Refining a minibinder against an Actinokineospora TIM barrel

The target, a xylose isomerase domain TIM barrel protein from Actinokineospora, possibly one domain of it: MTLLARLATTPEPPPAGPGWRGVDLGFPVAALPEEEFIELAAVVERRDLVTVCVDSTIGAGTITDDFGTDLEELRVLAERCPALGTRQVRVGSPTNTGLHADDWEYRVLRRLRELALRAEQADLVLLHPSTGGWPDGAEARLGHLLTEAGTPALRLLHTTGAGPLTAFVAERTAHVRVADVGSARLAAELALLAAHGYRGALTLADDDAGAGSALQALTSGRAEP

The starting binder, 63 residues long: MRRSVRLTVKPFREDVYRYIARISIDGREYVRVVVAKSEERARAKLAVLIRWLQQQEEADRRR

Co-folded model of the target and the binder:
């Protein structure tokens, strides 16, 4: 059975609903004060929620920002993720500040490799979006990023509707956010993910009324009158 | 590497408890808190955290 998750954009997770066992913590979990983090963890535990992913600010800045800030955030998440029962952390790749393209590329790859090696030691999986950032959706760049990391501790996060899903992306995706439940293409994208071995959760990231029920119907294999 | 864990449990929120773990790894002491519905669940969360602490201790020694 597919694990369905609701997206939480604040430290107050949405109420659990029938068939919705997961929560995707779509905010910088490492930034919470300790007391607020403990309360969040208690809500997740009390409601029997499965944490499927947490957001971070790792890689959200520029390539000339202090990399040590990202390393410190990873250290905090190395302790907070086990407390929430998750291994998956969304990261980004820093934006350019006017460096030559190959210098920007070199620095991005070096930073993400270092983060991935440390994540592996922490039993975490870092998820780079399949669109945007330094790779900007280019499969050659996504492939280069994952090859340079050299560990399964760096994988992709795919958001449906953000760009076309290919077999290349599907094979390397460890988490999925669904932003376009009404799209005629969604069923085909989910099928492509499954065909390439995706067995992870689906996070509802579509605010349209009825999107939750529609996603449930797609994942149950039933379409009733 | 020698380690031990002593747990103190306290009520927190409804059926969720606060587990205060006093962790010793090769003589160095750590205090960490996890919340869980049971000791079994608390220990599962702590096992991952303790492995991380051990790896950080080992990395520090190589320097």
């Amino acid at each position: 059975m597919t694990l369905l998750a609701r997206l939480a954009t604040t430290p107050e997770p949405p109420p659990a609903g029938p068939g919705w066992r997961g929560v995707d913590l779509g905010f910088p979990v490492a930034a919470l004060p300790e007391e607020e983090f403990i309360e969040l963890a208690a809500v997740v535990e009390r409601r029997d929620l499965v944490t499927v992913c947490v957001d971070s600010t790792i890689g959200a800045g520029t390539i000339t920002d202090d990399f040590g800030t990202d390393l410190e955030e990873l250290r905090v998440l190395a302790e907070r993720c086990p407390a929430l029962g998750t291994r998956q952390v969304r990261v980004g790749s820093p934006t350019n500040t006017g460096l030559h393209a190959d210098d920007w590329e070199y620095r991005v790859l070096r930073r993400l490799r270092e983060l991935a090696l440390r994540a592996e030691q922490a039993d975490l999986v870092l998820l780079h979006p399949s669109t945007g950032g330094w790779p900007d959706g280019a499969e050659a760049r996504l492939g280069h990023l994952l090859t340079e990391a050299g560990t399964p501790a760096l994988r992709l996060l795919h958001t449906t509707g953000a760009g076309p899903l290919t077999a290349f992306v599907a094979e390397r995706t460890a988490h999925v956010r669904v932003a376009d439940v009404g799209s005629a293409r969604l069923a085909a994208e989910l099928a492509l993910l499954a065909a390439h071995g995706y067995r992870g959760a689906l996070t509802l990231a579509d605010d349209d009324a009825g999107a939750g029920s529609a996603l449930q119907a797609l994942t149950s294999g039933r379409a009733e009158p | 590497m020698r380690r031990s864990v002593r747990l103190t449990v306290k009520p927190f929120r409804e059926d969720v408890y606060r587990y205060i773990a006093r962790i010793s790894i090769d003589g160095r002491e750590y205090v960490r808190v996890v919340v869980a519905k049971s000791e079994e669940r608390a220990r599962a969360k702590l096992a991952v955290l303790i492995r991380w602490l051990q790896q950080q201790e080992e990395a520090d020694r190589r320097r």

The site was mostly helical. One target stretch presented Ile38, Ala41 and Ala42 among the charged Glu39, Glu45, Arg46 and Asp48. The binder covered it with Phe12, Val16, Val33 and Val35 from its strands, and formed salt bridges through Arg13, Glu14, Lys37, Arg41 and Lys45. The binder's helix laid Val48, Leu49 and Trp52 across a neighboring target patch around Ala78, Glu79, Pro82 and Ala122.

All structures and binding changes here were computed from modelled interfaces, not measured. Each candidate carried mutations in the binder and was compared with the running best, initially the starting design.

The first candidate, Glu14→Trp with Arg41→Tyr, was predicted to destabilize the complex greatly. Trp14 lay against target Ala42, Val43 and Arg46 but gave up the salt bridge to Arg46. Tyr41 lost the one to target Glu45 and found no lasting replacement, while binder Lys37 lost its backbone hydrogen bonds. The added nonpolar contact apparently could not pay for these losses.

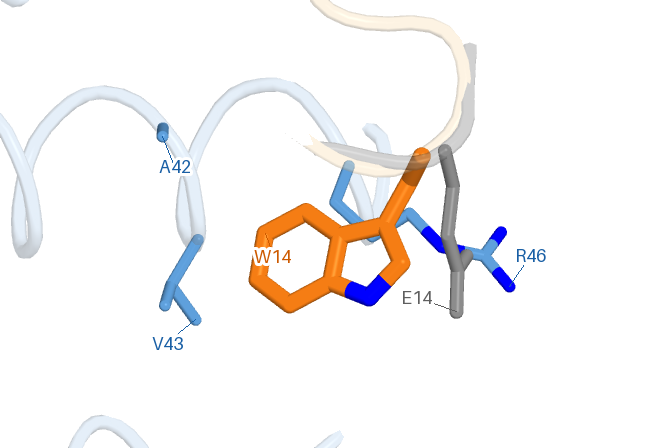
Glu14→Trp beside target Ala42, Val43 and Arg46, with the old side chain gray, the new one orange and target residues blue. In every panel, a dashed line is a polar contact in that particular model; only those that persist from model to model count as bonds in the text.

Val35→His with Arg41→His underperformed badly in silico, and the model could not place the binder reliably. Val35 had rested on target Ala41 and Ala42, where a larger, polar ring may fit poorly. A short, mostly neutral histidine would also be a poor substitute for arginine opposite target Glu45.

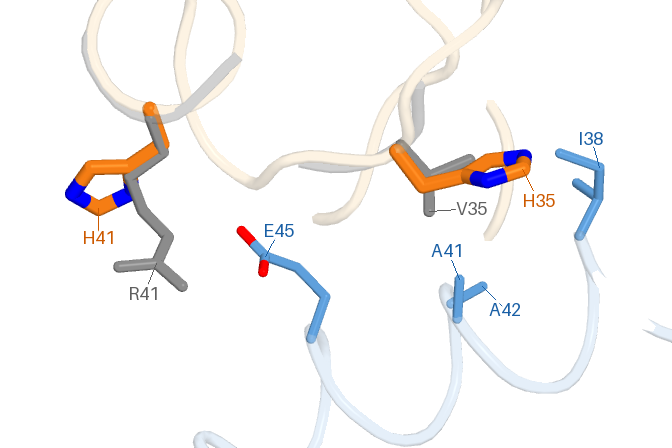
Val35→His and Arg41→His overlaid on the earlier pose, near target Ile38, Ala41, Ala42 and Glu45.

Glu14→Ala with Leu49→His was computed to be strongly unfavorable, again without a dependable binding mode. Alanine could not keep the salt bridge to target Arg46, and histidine put a polar ring where leucine had leaned on target Glu79. Either might have been responsible.

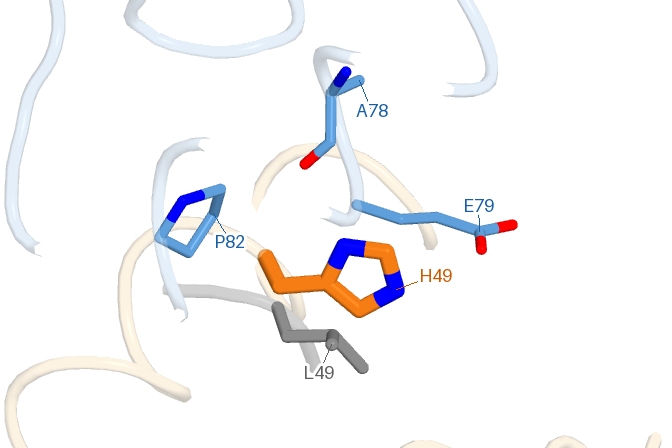
Leu49→His near target Ala78, Glu79 and Pro82.

Val35→Pro with Trp52→Phe was predicted to strengthen binding and became the running best. Pro35 kept target Ala41 and Ala42 and added Ile38, suggesting that its compact ring suited this nonpolar surface. Phe52 kept target Ala78 and Ala122, trading Gln121 for Arg75 and Glu79. Binder Phe12, Arg41 and Lys45 also gained packing, so the pair may have let the whole binder settle more closely.

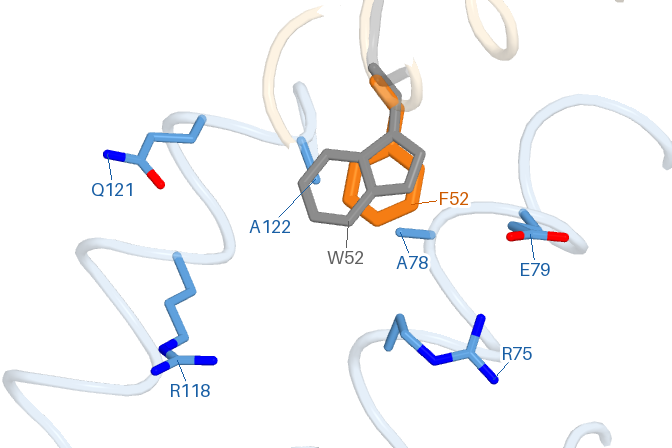
Trp52→Phe among target Arg75, Ala78, Glu79, Gln121 and Ala122.

Val33→Ile with Val48→Thr underperformed in silico. Ile33 still touched target Ile38 and Thr48 still touched target Pro82, so the contacts did not explain the decline. Placing a hydroxyl against a nonpolar proline ring was one possible cost.

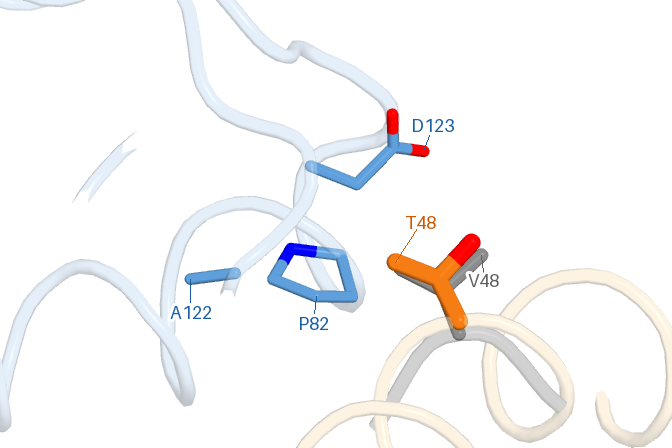
Val48→Thr near target Pro82, Ala122 and Asp123.

For Leu49→Phe with Arg51→Asp, the model predicted much weaker binding and settled on no convincing arrangement. Phenylalanine may have been too bulky for leucine's place against target Glu79. Arg51 had only grazed target Asp123, but aspartate there would bring two negative charges near each other.

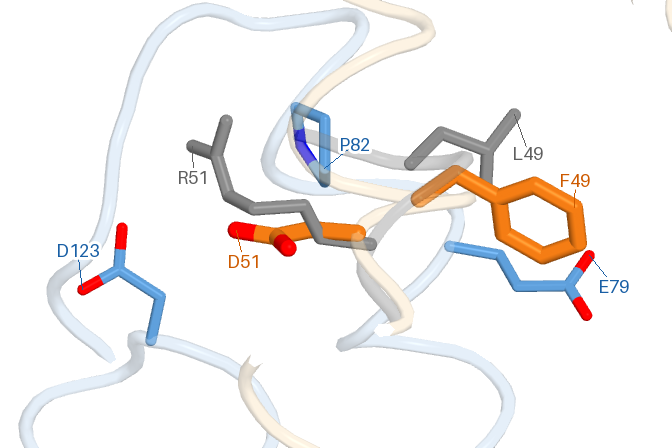
Leu49→Phe and Arg51→Asp overlaid on the earlier pose, near target Glu79, Pro82 and Asp123.

Glu14→Pro with Leu53→Tyr was predicted to stabilize the complex, and both mutations were carried forward. Pro14 still lay against target Arg46, exchanging the salt bridge for a backbone hydrogen bond, and may have stiffened its loop. Where Leu53 had hardly reached target Glu79, tyrosine both packed against it and hydrogen bonded to it. Binder Arg32 gained a salt bridge to target Glu34, though it also came near the like-charged Arg80. Binder Phe52 lost contact with target Glu79, as did binder Gln55 with target Gln121.

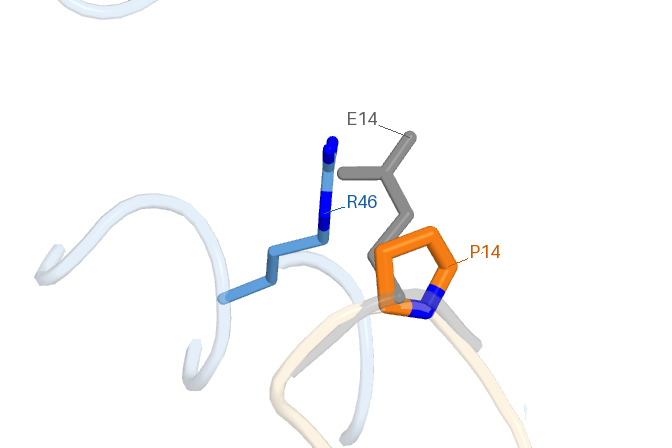
Glu14→Pro beside target Arg46.

Leu49→Phe with Phe52→Leu was computed to be highly unfavorable, leaving the binder's position uncertain. Leucine removed the flat ring that had covered target Ala78 and Ala122. Phe49 had now appeared in two poor candidates, which cast suspicion on it without isolating it.

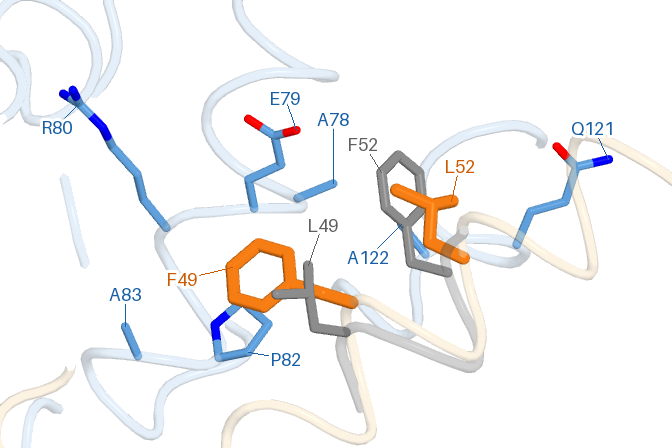
Phe52→Leu and Leu49→Phe overlaid on the earlier pose, near target Ala78, Glu79, Pro82 and Ala122.

Pro14→Leu with Arg41→Val was predicted to weaken binding sharply, and the binder shifted on the target. Leu14 kept contact with target Arg46 but lost the backbone hydrogen bond. Val41 scarcely reached target Glu45, where arginine had supplied both packing and a salt bridge. Length and positive charge seemed useful at position 41.

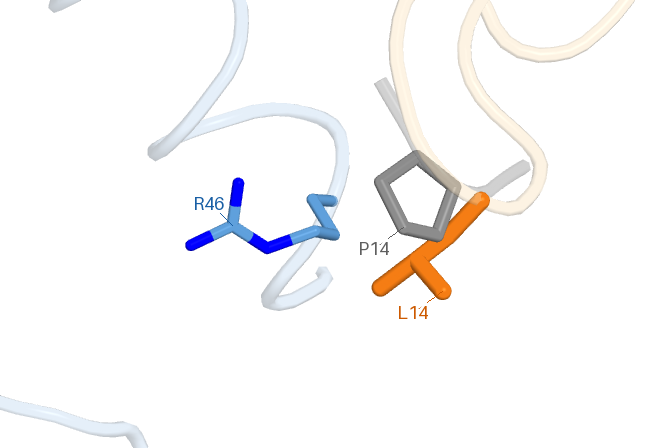
Pro14→Leu beside target Arg46.

Lys37→Trp with Gln56→Glu underperformed by a wide margin in silico, with no trustworthy placement. Lys37 had hydrogen bonded to target Glu45 through its backbone, lain along Glu45 and Arg46, and paired with Asp48. A bulky, neutral indole could not supply that charge. Gln56 had only brushed target Arg75, making position 37 the likelier cause.

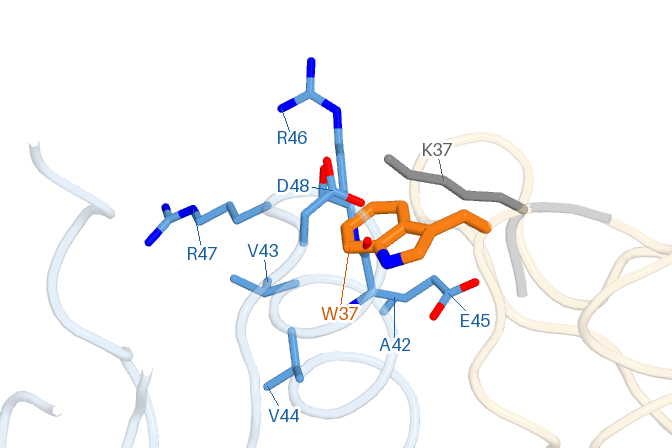
Lys37→Trp overlaid on the earlier pose, near target Glu45, Arg46 and Asp48.

Ala36→Lys with Phe52→Trp was predicted to be severely destabilizing, and no well-defined complex emerged. Ala36 had made only marginal contact with target Glu45, and a long lysine may not have fitted despite its complementary charge. Tryptophan had sat against target Ala78 and Ala122 in the starting design, so its return was not an obvious explanation by itself.

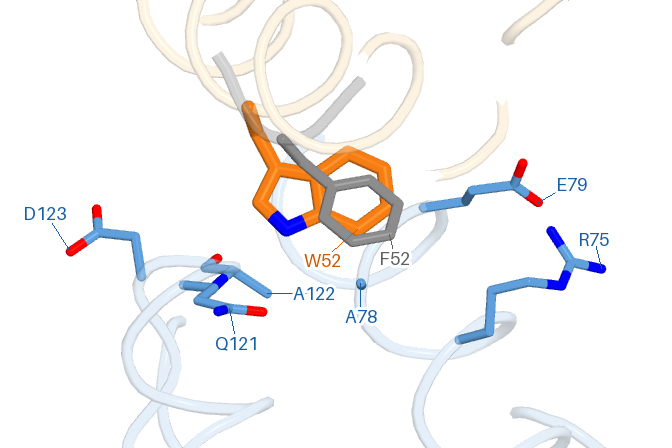
Phe52→Trp overlaid on the earlier pose, near target Ala78, Gln121 and Ala122.

Lys37→Trp with Tyr53→Asn was computed to be very unfavorable, and the binder again lacked a clear position. The charge facing target Asp48 was gone, and asparagine was probably too short to reproduce tyrosine's packing and hydrogen bond with target Glu79.

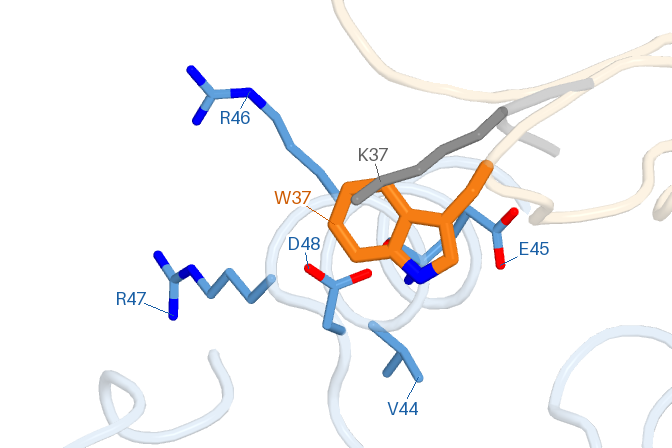
Lys37→Trp overlaid on the earlier pose, beside target Glu45, Arg46 and Asp48.

Lys10→Glu with Pro14→Glu left predicted binding essentially unchanged, and neither was kept. Position 10 had no persistent target contact with either residue. Glu14 lay against target Arg46 with neither proline's hydrogen bond nor the original salt bridge, while binder Leu49 picked up target Pro82. Proline therefore seemed dispensable, hinting that Tyr53 had contributed more to their joint gain.

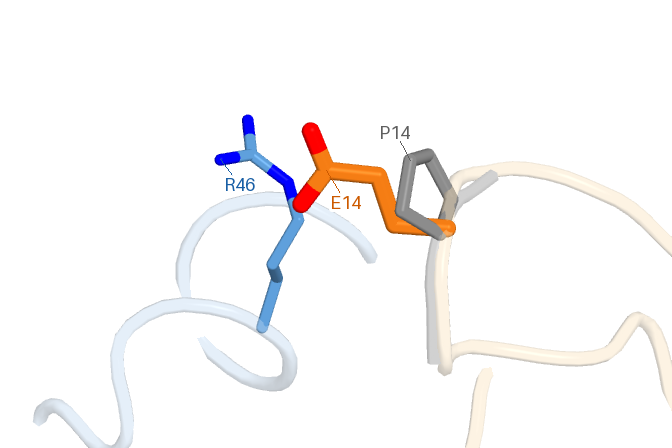
Pro14→Glu beside target Arg46.

With Arg13→Lys and Phe52→Asp, the complex was predicted to be far less stable and could not be modelled with confidence. Lysine preserved the charge that had paired with target Glu39. Aspartate was the more drastic change, replacing an aromatic ring on target Ala78 and Ala122 with a carboxylate that would be costly to bury.

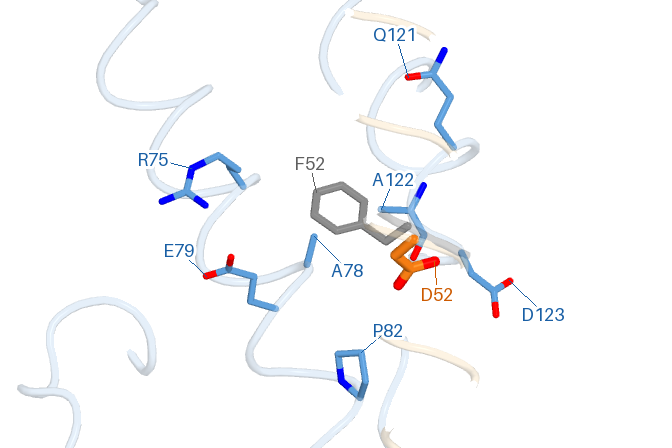
Phe52→Asp overlaid on the earlier pose, near target Ala78, Glu79, Ala122 and Asp123.

Lys37→Arg with Gln56→Asp performed about as well as the running best in silico and was not adopted. Arg37 kept the salt bridge to target Asp48 and added one to Glu45, but no longer lay along Arg46. Asp56 paired with target Arg75. The new ion pairs brought no net gain, perhaps because exposed charges are already well satisfied by water.

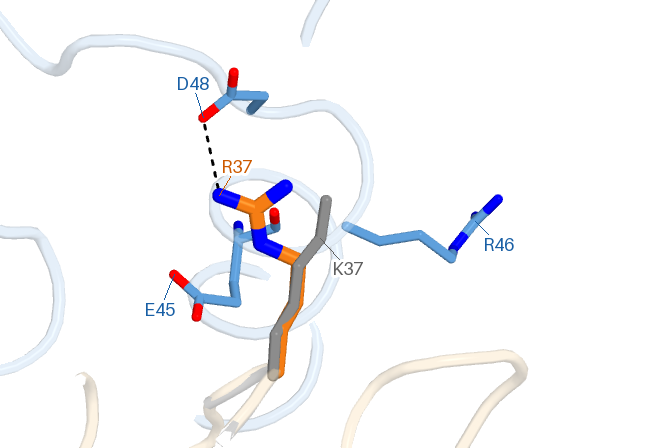
Lys37→Arg beside target Glu45, Arg46 and Asp48.

Pro35→Ile with Tyr53→Leu was predicted to weaken binding drastically, with no reliable docking arrangement. Isoleucine may have crowded the spot over target Ile38, Ala41 and Ala42 that had accepted the smaller valine and proline. Leucine could not make tyrosine's hydrogen bond to target Glu79, although earlier designs had tolerated it.

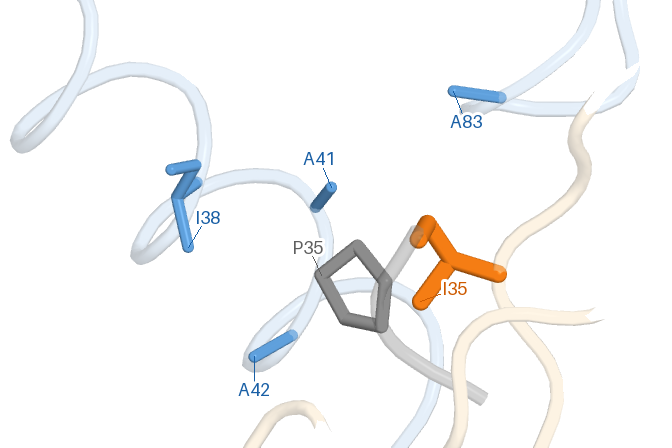
Pro35→Ile overlaid on the earlier pose, near target Ile38, Ala41 and Ala42.

Arg13→Asn with Leu49→Val fell far behind in silico, its binding mode unresolved. Asparagine removed the charge that had paired with target Glu39, and valine shortened the side chain resting on target Glu79. Their effects could not be separated.

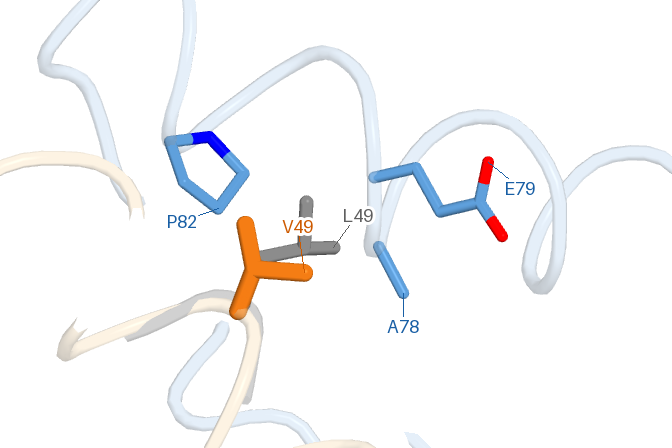
Leu49→Val near target Ala78, Glu79 and Pro82.

Leu49→Ile with Gln55→Ile was computed to be favorable and became the running best. Ile49 kept target Glu79 and also reached Pro82, while Ile55 packed against target Gln121, which glutamine had only skimmed. Binder Phe52 regained target Arg75, and binder Arg32 was no longer close to target Arg80. Together, the isoleucines appeared to improve the helix's fit.

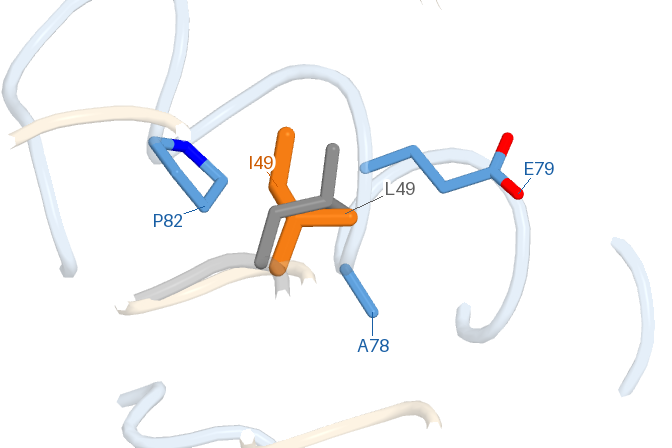
Leu49→Ile near target Ala78, Glu79 and Pro82.

That candidate was the best overall, carrying Glu14→Pro, Val35→Pro, Leu49→Ile, Trp52→Phe, Leu53→Tyr and Gln55→Ile. It far outperformed the starting design in silico, with a confidently modelled interface.

Its sequence: MRRSVRLTVKPFRPDVYRYIARISIDGREYVRVVPAKSEERARAKLAVIIRFYQIQEEADRRR

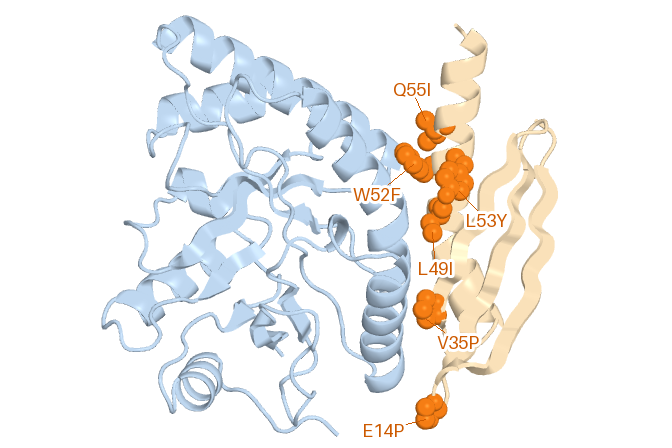
The final complex, with the target pale blue, the binder pale orange and side chains that differ from the start as orange spheres.

Because mutations came in pairs, the preferences at single positions remain inferences. The predictions favor close nonpolar packing over target Ile38, Ala41 and Ala42, supplied by binder Phe12, Val16, Val33 and a compact Pro35. Along the binder's helix they favor Val48 and Ile49 against target Pro82, Phe52 over target Ala78 and Ala122, Tyr53 hydrogen bonding to target Glu79, and Ile55 against target Gln121.

Around that packing, the predictions favor long, positive binder side chains facing the target's carboxylates: Arg13 to Glu39, Arg32 to Glu34 and Glu79, lysine or arginine at 37 to Asp48, and Arg41 and Lys45 to Glu45. Binder position 14, beside target Arg46, accepted proline or glutamate. The predictions argue against removing the positive charge at binder positions 13, 37 or 41, adding bulk at 35 or 36, placing a ring or the shorter valine at 49, and giving up the aromatic ring at 52.